The site on this bacterial enamine/imine deaminase posed a problem of mixed chemistry. Proline, methionine and small aliphatic side chains lay beside glycine-containing loops, with charged residues nearby. An antibody Fv had to cover the nonpolar surface while offering partners to backbone groups that would otherwise prefer water. Nothing here was measured: both the structures and the outcomes are computed predictions.

Target sequence: MEFDRELISNGNPMEAVVGFSRAVRVGPFIAVGGTAPVGADGKTVGVGDVAAQTRQCIEIIKAALEQAGSGLHDVVRTRIILTDINNWKAAIDVRKDYFRDVRPVDTIMAIDRFVNPEWLIEIEADAVIADWAG

Starting Fv: VH: DVQLQESGPSLVKPSQTLSLTCSVTGDTSKIGVLSWIRKFPGNRLEYMGFVMYDGFTLYNPSLKSRISITRDTSKNQYYLDLNSVTTEDTATYYCANYQGEYWGQGTLVTVSA VL: DIVLTQSPATLSVTPGNSVSLSCRASQSVNKSLHWYQQKSHESPRLLIKYATKSISGIPSRFSGSGSGTDFTLSINSVETEDFGMYFCQQGNFLPPTFGGGTKLEIK

The two are predicted to dock like this:
């Protein structure tokens, strides 16, 4: 059985330039790419504010999942990537507001830096549509 | 509530540089990637290129040696320069955001001796 | 470049009837296919993005379908203000390309 492959875009022309997508859906599975806390104009939302940045990342993920025919309720994995591990509680407090009942698996880690130094966090997510009928 | 408007000369002589301005007013935060598109006589549309909020540009390969797209963020203006024009560059020129949600009214540029 | 072939070139319709406009891509563009309307002396107006997604402010009588190479714009119960040119555009491959258009005119 072949699954259809659907590329989900949020209108970023770099998708075509570099060869990536906002999200990719294959059958019931959806991978949402690393998500920085940016607005439509490419500017950072919530500079210096990890909670605001966490919220923005999750809202972008939510929109991508909805465009793919899914939603946050289908998320099975999140990865939270920080630049300062001491921000983990602030990030988790925001994440809890979105995922308390869904309870996806999670990884939290810190790295040296992102491409844009204003970004304190990026989040990726995987989702599986449990009720998918092929 | 964002508006785009093209401005510039309506007549350009062959071999000269066609220079156009796109002015953005209203909620400028809705424009992160600005595109230039032209429509030739006979209803053929051609995507010319774009400039992003960080200054990255990409041009149609057919125009790459002749085209420049730039911006002035302090004025919310974007610029198109097309060098060494010929009569085949006669077209209506539009600016639009990359997603095509907002378009200027278009400006007809005729290249004629 | 990806070639988009629109058919028919001209479509004559009596207001109140429904029509379908075709756009065929020379290779798969996934769902990165957008539909525009352009009336005389006006700029293009985005009707449908990503093959099927509605745009705020566009009448619900406009809908899109398709994926890959075959796409359709449907207009249910055409109104007199709908007459004009319709273009498809792909954004999956650079440079983005447009179809040659379908002229919708009164029968």
């Amino acid at each position: 059985m072949e699954f259809d492959r659907e590329l989900i875009s949020n209108g970023n022309p770099m998708e075509a330039v570099v060869g990536f997508s906002r999200a990719v859906r294959v059958g019931p599975f959806i991978a949402v790419g690393g998500t920085a806390p940016v607005g439509a104009d490419g500017k950072t939302v919530g500079v210096g504010d990890v909670a605001a940045q966490t919220r923005q990342c999750i809202e972008i993920i939510k929109a991508a999942l909805e465009q793919a025919g899914s939603g946050l309720h289908d998320v099975v994995r999140t990865r939270i990537i920080l630049t300062d591990i001491n921000n983990w509680k602030a990030a988790i407090d925001v994440r809890k507001d979105y995922f308390r009942d869904v309870r996806p698996v999670d990884t939290i880690m810190a790295i040296d830096r992102f491409v844009n130094p204003e970004w304190l966090i990026e989040i990726e997510a995987d989702a599986v549509i449990a009720d998918w009928a092929g | 509530d964002v508006q785009l408007q093209e401005s510039g000369p309506s007549l350009v002589k062959p071999s000269q540089t066609l220079s156009l301005t796109c002015s953005v007013t209203g909620d400028t935060s809705k424009i992160g990637v600005l595109s230039w598109i032209r429509k030739f006589p006979g209803n053929r549309l051609e995507y010319m290129g774009f400039v992003m909020y960080d200054g990255f540009t990409l041009y149609n390969p057919s125009l790459k040696s002749r085209i420049s797209i730039t911006r002035d963020t302090s004025k919310n203006q974007y610029y198109l320069d097309l060098n060494s024009v010929t009569t085949e560059d006669t077209a209506t020129y539009y600016c639009a955001n990359y997603q095509g949600e907002y378009w200027g009214q278009g400006t007809l540029v005729t290249v004629s001796a | 470049d990806i070639v988009l072939t629109q058919s028919p070139a001209t479509l004559s319709v009596t207001p109140g009837n429904s029509v379908s406009l075709s756009c065929r891509a020379s290779q798969s563009v996934n769902k990165s296919l957008h539909w525009y309307q352009q009336k005389s002396h006006e700029s293009p107006r985005l009707l449908i993005k990503y093959a099927t997604k509605s745009i705020s402010g566009i009448p619900s009588r406009f809908s899109g379908s398709g994926s890959g190479t075959d796409f359709t714009l449907s207009i249910n119960s055409v109104e007199t203000e709908d007459f004009g040119m319709y273009f498809c555009q792909q954004g999956n491959f650079l440079p983005p390309t447009f179809g040659g258009g379908t002229k919708l005119e009164i029968k």

Numbering runs sequentially along each chain and follows no antibody scheme. Each design was built on the baseline, meaning the best design up to that point, and compared with it.

## Design 1: both CDR-H1 and CDR-H3, with CDR-L2

Heavy-chain Val33Gln and Tyr98Leu were combined with light-chain Lys53Tyr. Val33 and Tyr98 had both rested against the target's Pro13, while Lys53 lay along target Gln67 and hydrogen-bonded to its backbone.

Predicted binding fell far below the baseline, and the mutations were dropped. The complex could not be modelled reliably, so there were no new contacts to read. Disturbing two neighbours of the proline at once may have been costly, but the three effects could not be separated.

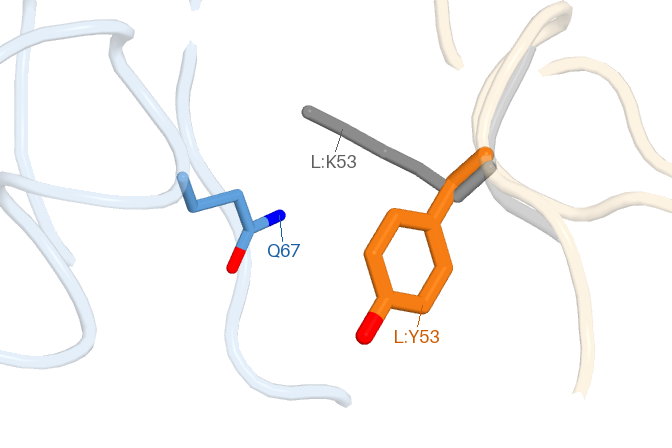
Light-chain Lys53Tyr is shown near target Gln67 with the variant laid onto the earlier pose, the old side chain in gray, the new in orange and target residues in blue. Only one of the repeated predictions is pictured each time, with dashes for its possible hydrogen bonds; the description keeps to bonds found in a majority of the models.

## Design 2: two small residues in CDR-H1

Heavy-chain Ser29Lys and Gly32Tyr enlarged two residues facing a target loop. Ser29 had grazed target Asp41, and Gly32 had grazed Ala40 and Asp41.

Grafting these onto the baseline loosened its predicted grip, and neither was kept. Again no dependable pose emerged. A tyrosine ring may not have fitted where glycine stood, or the loop may have needed glycine's backbone freedom, though neither mutation was tested alone.

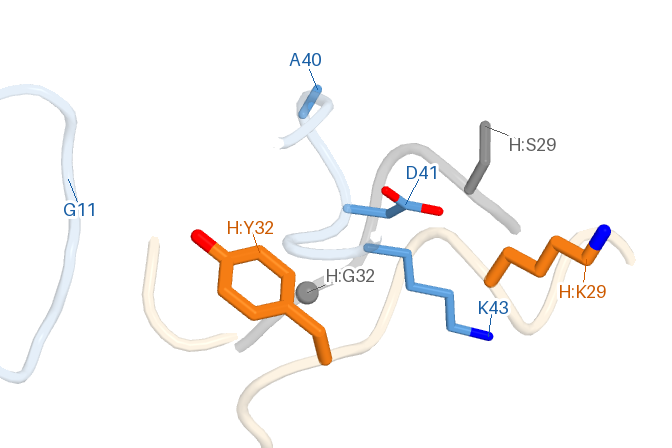
Heavy-chain Gly32Tyr and Ser29Lys are shown with target Gly11, Ala40, Asp41 and Lys43.

## Design 3: three heavy-chain aromatics

The mutations were heavy-chain Phe50Glu, Phe56Leu and Tyr98Val. Phe50 and Tyr98 had contacted target Pro13, and Phe56 had covered target Met14 and Val17.

This set was predicted to underperform the baseline by a wide margin and was discarded. Its placement on the target was uncertain. Three rings had left a nonpolar patch and a carboxylate had arrived, a plausible reason for the loss that singles out no one mutation.

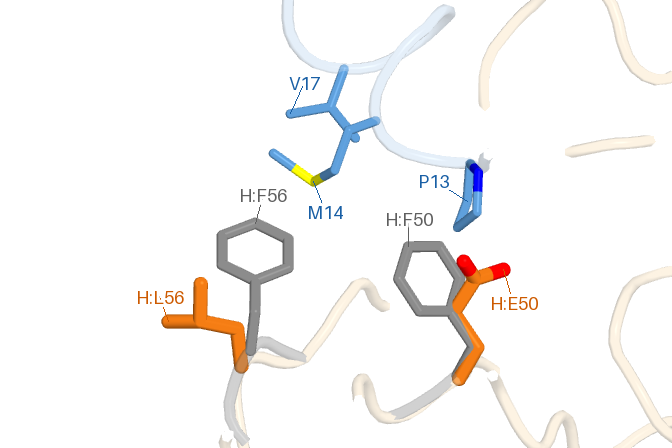
Heavy-chain Phe56Leu and Phe50Glu, laid onto the earlier pose, are shown with target Pro13, Met14 and Val17.

## Design 4: CDR-H2 and CDR-L3

Heavy-chain Leu58Tyr came with light-chain Asn92Met. Leu58 had only brushed target Val17, and Asn92 had brushed target Leu7 and Ala16.

The pair enhanced predicted affinity and became the baseline. Met92 settled against Leu7, whereas Tyr58 made no consistent contact. Light-chain Asn30 gained hydrogen bonds to the backbone of target Arg5 and Leu7, and light-chain Lys53 lost its bond to Gln67. A flexible, nonpolar methionine suits a leucine and may have helped seat the light chain along that strand, although a contribution from Tyr58 could not be excluded.

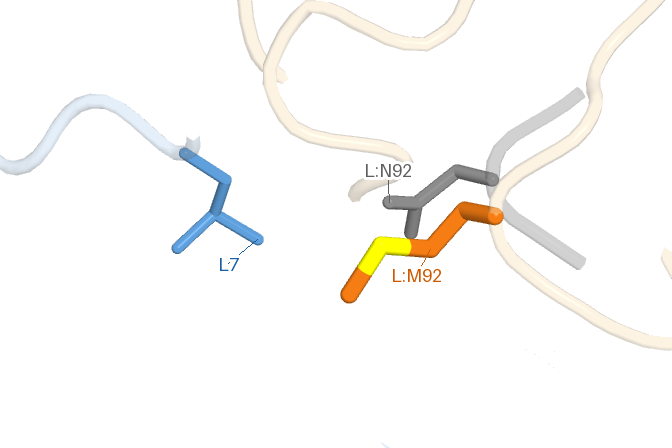
Light-chain Asn92Met is shown beside target Leu7.

## Design 5: the strand contacts and heavy-chain 50

Heavy-chain Phe50Pro was combined with light-chain Asn30Asp and Met92Phe. Phe50 had touched target Pro13. Both light-chain residues had touched target Leu7, with Asn30 also bonding to the backbone of Arg5 and Leu7.

The modelled result for binding was a loss, so the baseline stood. Pro50 made no steady contact. Asp30 and Phe92 still reached Leu7, but the backbone hydrogen bonds were gone, as might be expected when an amide that can donate is replaced by a carboxylate that cannot. Elsewhere, heavy-chain Tyr53 shifted from target Gly42 to Lys43, while heavy-chain Tyr58 reached Val17 and Tyr98 reached Gly11. These contacts apparently did not make up for the losses.

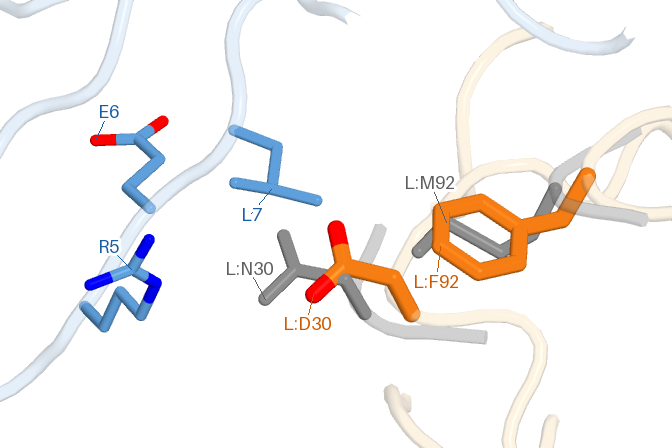
Light-chain Asn30Asp and Met92Phe are shown with target Arg5, Glu6 and Leu7.

## Design 6: heavy-chain 98

Heavy-chain Tyr98Asp was made alone, replacing a ring that had lain against target Pro13.

The mutation greatly weakened the predicted grip and was rejected, with no trustworthy pose to inspect. Aromatic faces stack well on proline, whereas aspartate offers little nonpolar surface and is costly to bury. Since the designs carrying leucine or valine here had also fared very poorly, the missing ring was a likelier common thread than charge alone.

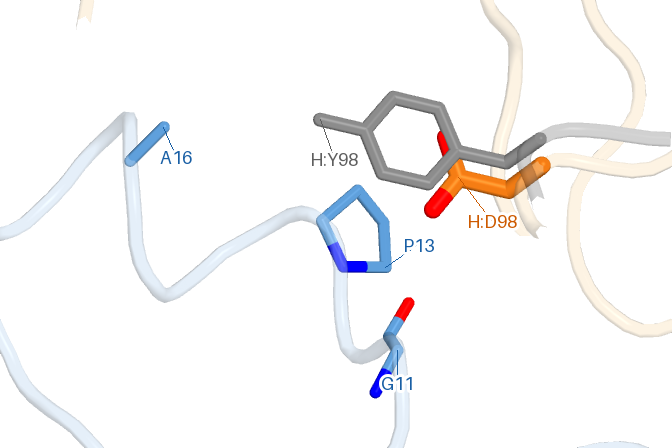
Heavy-chain Tyr98Asp is shown with target Gly11, Pro13 and Ala16.

## Design 7: heavy-chain 33 and 52

Heavy-chain Val33Ile was paired with Met52Arg. Val33 had touched target Pro13, and Met52 had spanned Pro13 and Met14.

In the prediction this pair stood far behind the baseline, and it was set aside. The binding mode was unresolved. Arginine would bring a charge to a nonpolar spot and isoleucine might crowd the proline, so either could have been responsible.

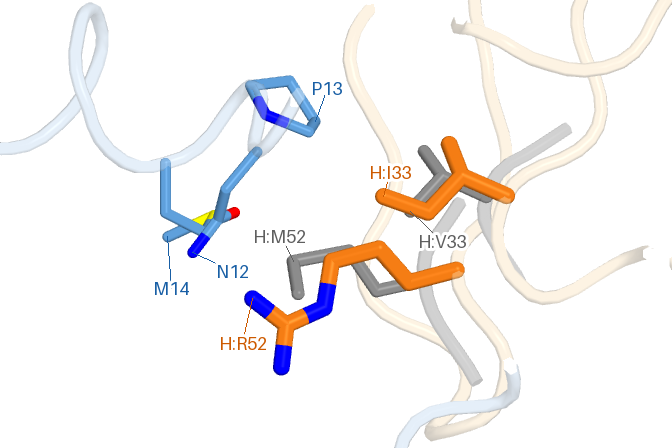
Heavy-chain Met52Arg and Val33Ile are shown with target Asn12, Pro13 and Met14.

## Design 8: heavy-chain 50

Heavy-chain Phe50Trp enlarged one of the rings contacting target Pro13.

The mutation was about neutral for predicted affinity, and Phe50 was retained. Trp50 kept the proline contact and extended to target Val17, while heavy-chain Tyr98 picked up Gly11. The position evidently had room for a larger aromatic, but the added contact brought no clear benefit.

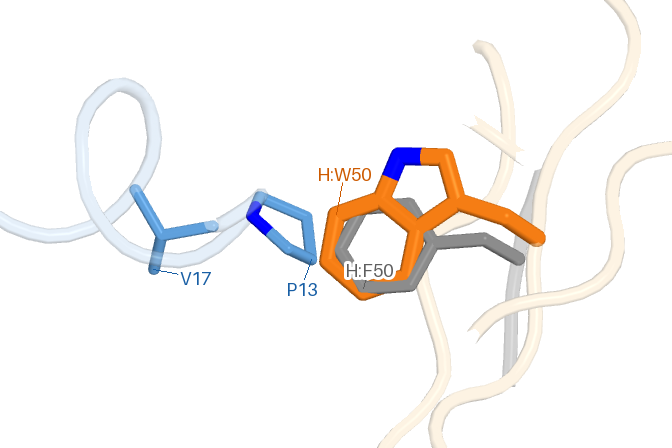
Heavy-chain Phe50Trp is shown with target Pro13 and Val17.

## Design 9: heavy-chain 33

Heavy-chain Val33Thr exchanged a methyl for a hydroxyl in a side chain that touched target Pro13.

Predicted binding showed a gain, and this design became the baseline. Thr33 touched the same proline and formed no new hydrogen bond to the target, so the contacts did not explain the improvement. Threonine does preserve valine's compact, branched shape, which the glutamine and isoleucine tried earlier would have exceeded.

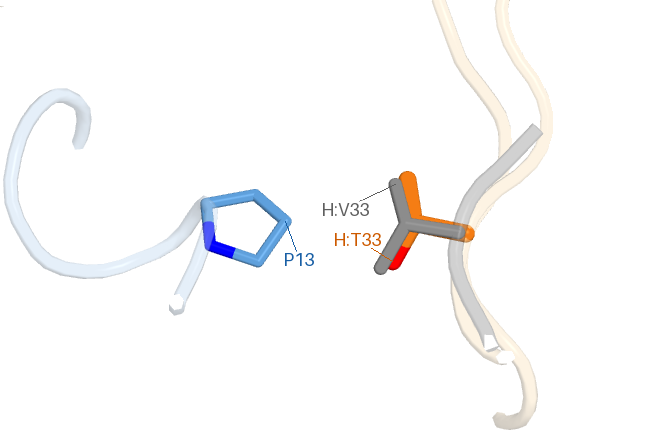
Heavy-chain Val33Thr is shown beside target Pro13.

## Design 10: three positions in CDR-H2

Heavy-chain Phe50His, Met52Tyr and Phe56Trp were introduced together. Between them, the original residues had covered target Pro13, Met14 and Val17.

Placing them on the baseline sharply loosened its predicted hold, and none was carried forward. No convincing pose was obtained. All three replacements were aromatic, so rings as such were not enough; added bulk at 52 and 56, or greater polarity at 50, may have spoiled the fit.

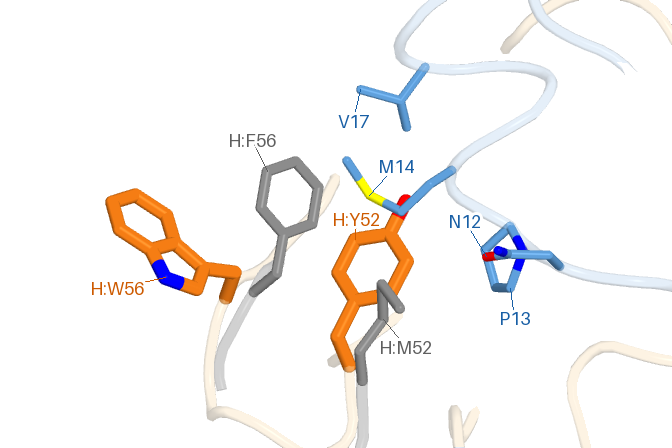
Heavy-chain Met52Tyr and Phe56Trp, laid onto the earlier pose, are shown with target Asn12, Pro13, Met14 and Val17.

## Design 11: light-chain 55

Light-chain Ile55Val shortened a CDR-L2 residue that had no regular contact with the target.

The variant roughly matched the baseline in predicted binding and was not adopted. Val55 also stayed clear of the target, consistent with a conservative change outside the interface.

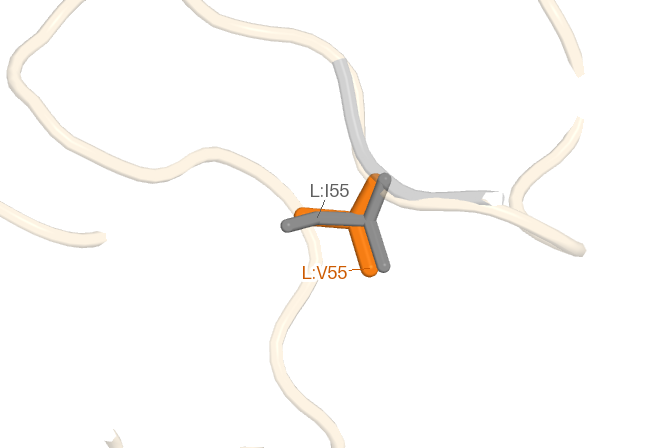
Light-chain Ile55Val is shown, with no target residue near enough to be drawn.

## Design 12: two arginines

Heavy-chain Ser29Arg accompanied light-chain Lys53Arg. In the baseline, Ser29 had made only glancing contact with target Asp41, as had Lys53 with target Gln67.

Predicted affinity was essentially unaffected, and the baseline stayed. Arg29 still only grazed Asp41, without forming a salt bridge. Arg53 lay against Gln67 and hydrogen-bonded to it, and light-chain Lys31 made contact with target Glu6. Such polar contacts may have been worth little because water is an equally good partner.

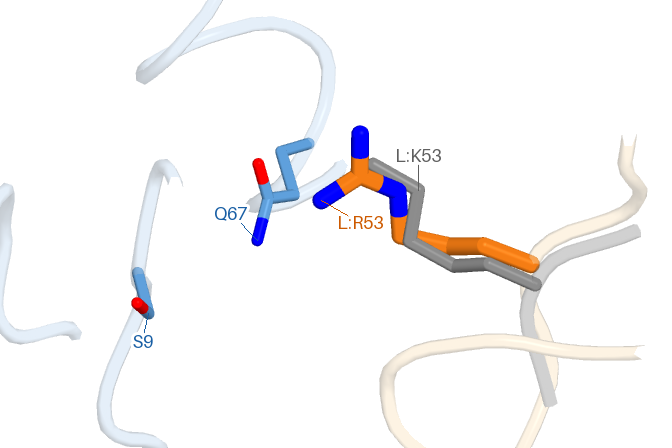
Light-chain Lys53Arg is shown with target Ser9 and Gln67.

## Design 13: CDR-H1 and two positions in CDR-L3

Heavy-chain Leu34Val was combined with light-chain Gly91Ser and Pro96Val. Gly91 had brushed target Ala16, and the other two had no sustained target contact.

Binding was predicted to improve, and all three entered the baseline. Ser91 still only brushed Ala16, and neither valine engaged the target, so direct contacts gave no explanation. Replacing a glycine and a proline could have altered the shape of CDR-L3, but that is conjecture, and no single mutation could be credited.

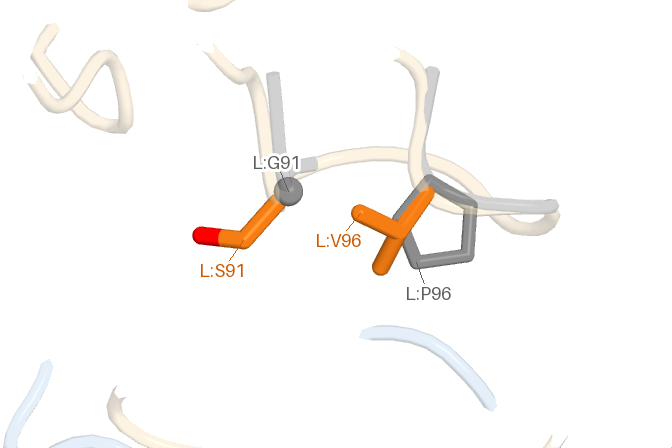
Light-chain Gly91Ser and Pro96Val are shown, with no target residue within drawing range.

## Design 14: heavy-chain 33 and 53, light-chain 96

The mutations were heavy-chain Thr33Ile and Tyr53Arg, with light-chain Val96Ser. Thr33 had touched target Pro13, Tyr53 had lain over target Gly42, and Val96 had stood apart from the target.

The combination greatly weakened the modelled grip and was abandoned. Ile33 still touched the proline, and Ser96 remained out of contact. Arg53 lay against target Lys43, bringing two positive charges together. Repulsion and loss of the ring were plausible causes, but isoleucine at 33 had now appeared in two very poor designs and may have shared the blame.

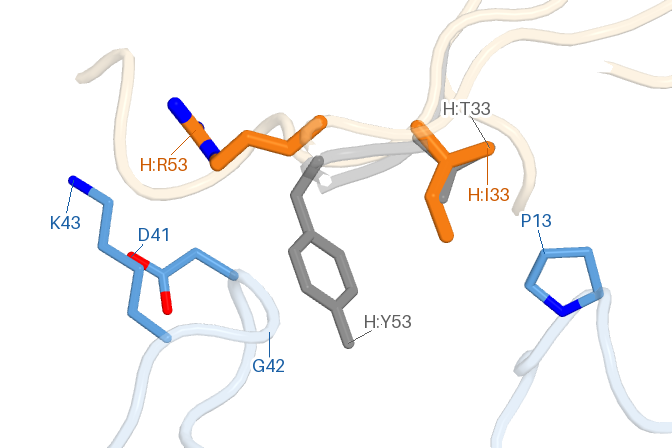
Heavy-chain Tyr53Arg and Thr33Ile are shown with target Pro13, Asp41, Gly42 and Lys43.

## Design 15: heavy-chain 56

Heavy-chain Phe56Leu was tested alone, replacing the ring that covered target Met14 and Val17.

Its predicted standing was about level with the baseline, which kept Phe56. Leu56 held on to Met14 but no longer reached Val17. A smaller nonpolar side chain therefore seemed sufficient, suggesting that the large loss in design 3 came mainly from the mutations at 50 and 98, although the baseline had since changed.

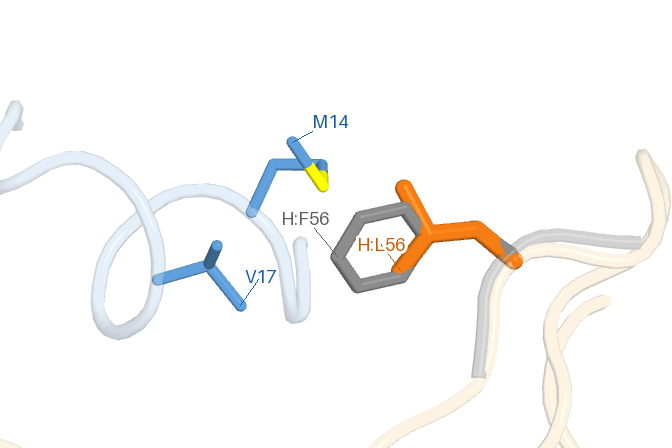
Heavy-chain Phe56Leu is shown with target Met14 and Val17.

## Design 16: heavy-chain 53

Heavy-chain Tyr53Gly removed the side chain that had lain over target Gly42.

The mutation reduced predicted affinity and was not kept. Gly53 made no lasting contact with the target. A flat ring can lie close against the backbone at a glycine, and both replacements tried here had given up that contact, although a more flexible CDR-H2 could also have contributed.

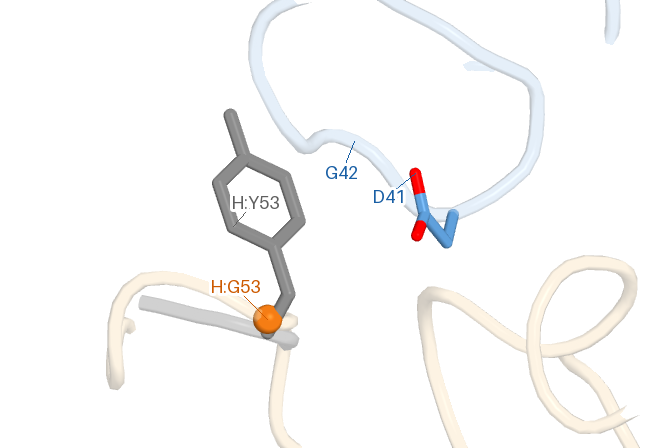
Heavy-chain Tyr53Gly is shown with target Asp41 and Gly42.

## What the target asked of a binder

The best design overall was design 13, carrying heavy-chain Val33Thr, Leu34Val and Leu58Tyr with light-chain Gly91Ser, Asn92Met and Pro96Val. It was predicted to bind far better than the starting Fv, and its interface was modelled with confidence.

Final Fv: VH: DVQLQESGPSLVKPSQTLSLTCSVTGDTSKIGTVSWIRKFPGNRLEYMGFVMYDGFTYYNPSLKSRISITRDTSKNQYYLDLNSVTTEDTATYYCANYQGEYWGQGTLVTVSA VL: DIVLTQSPATLSVTPGNSVSLSCRASQSVNKSLHWYQQKSHESPRLLIKYATKSISGIPSRFSGSGSGTDFTLSINSVETEDFGMYFCQQSMFLPVTFGGGTKLEIK

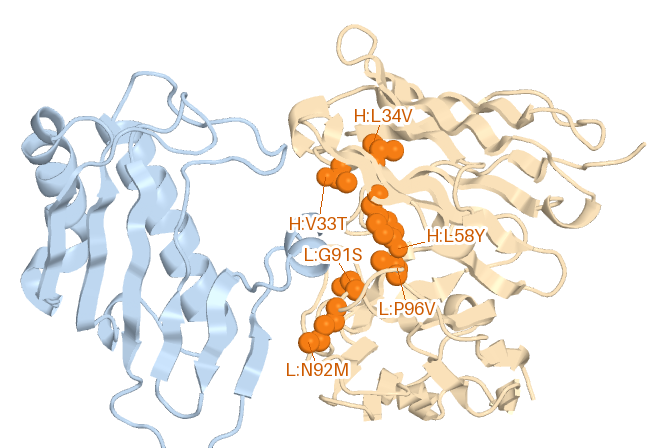
The whole final complex is shown with the target in pale blue, the binder in pale orange and side chains that differ from the start as orange spheres.

The predictions favored a close, uncharged enclosure around target Pro13. On the heavy chain that meant tyrosine at 98, phenylalanine or tryptophan at 50, and a compact residue at 33, preferably threonine. Heavy-chain Met52 bridged Pro13 and Met14 and was replaced only in combinations that fared very poorly. Heavy-chain 56 accepted phenylalanine or leucine against Met14, while 53 favored its tyrosine over Gly42.

Along the target strand, the favored arrangement had light-chain Met92 against Leu7 and the light-chain Asn30 amide bonded to the backbone of Arg5 and Leu7. Heavy-chain Gln99 and light-chain Tyr50 bonded to the backbone of target Gly11, Tyr50 also bonded to Ser9, and light-chain Leu94 covered Ala16 and Val17; these three were never varied. Heavy-chain Ser29 added a backbone-to-backbone bond with target Asp41.

The predictions argued against losing the ring at heavy-chain 98 or 53. With less certainty, because the mutations came in groups, they also disfavored bulk at heavy-chain 32 or 33, charge at heavy-chain 50 or 52, aspartate at light-chain 30, and a positive side chain beside target Lys43. Extra contacts alone did not ensure a predicted gain, while subtle changes in and behind the contact surface sometimes delivered one.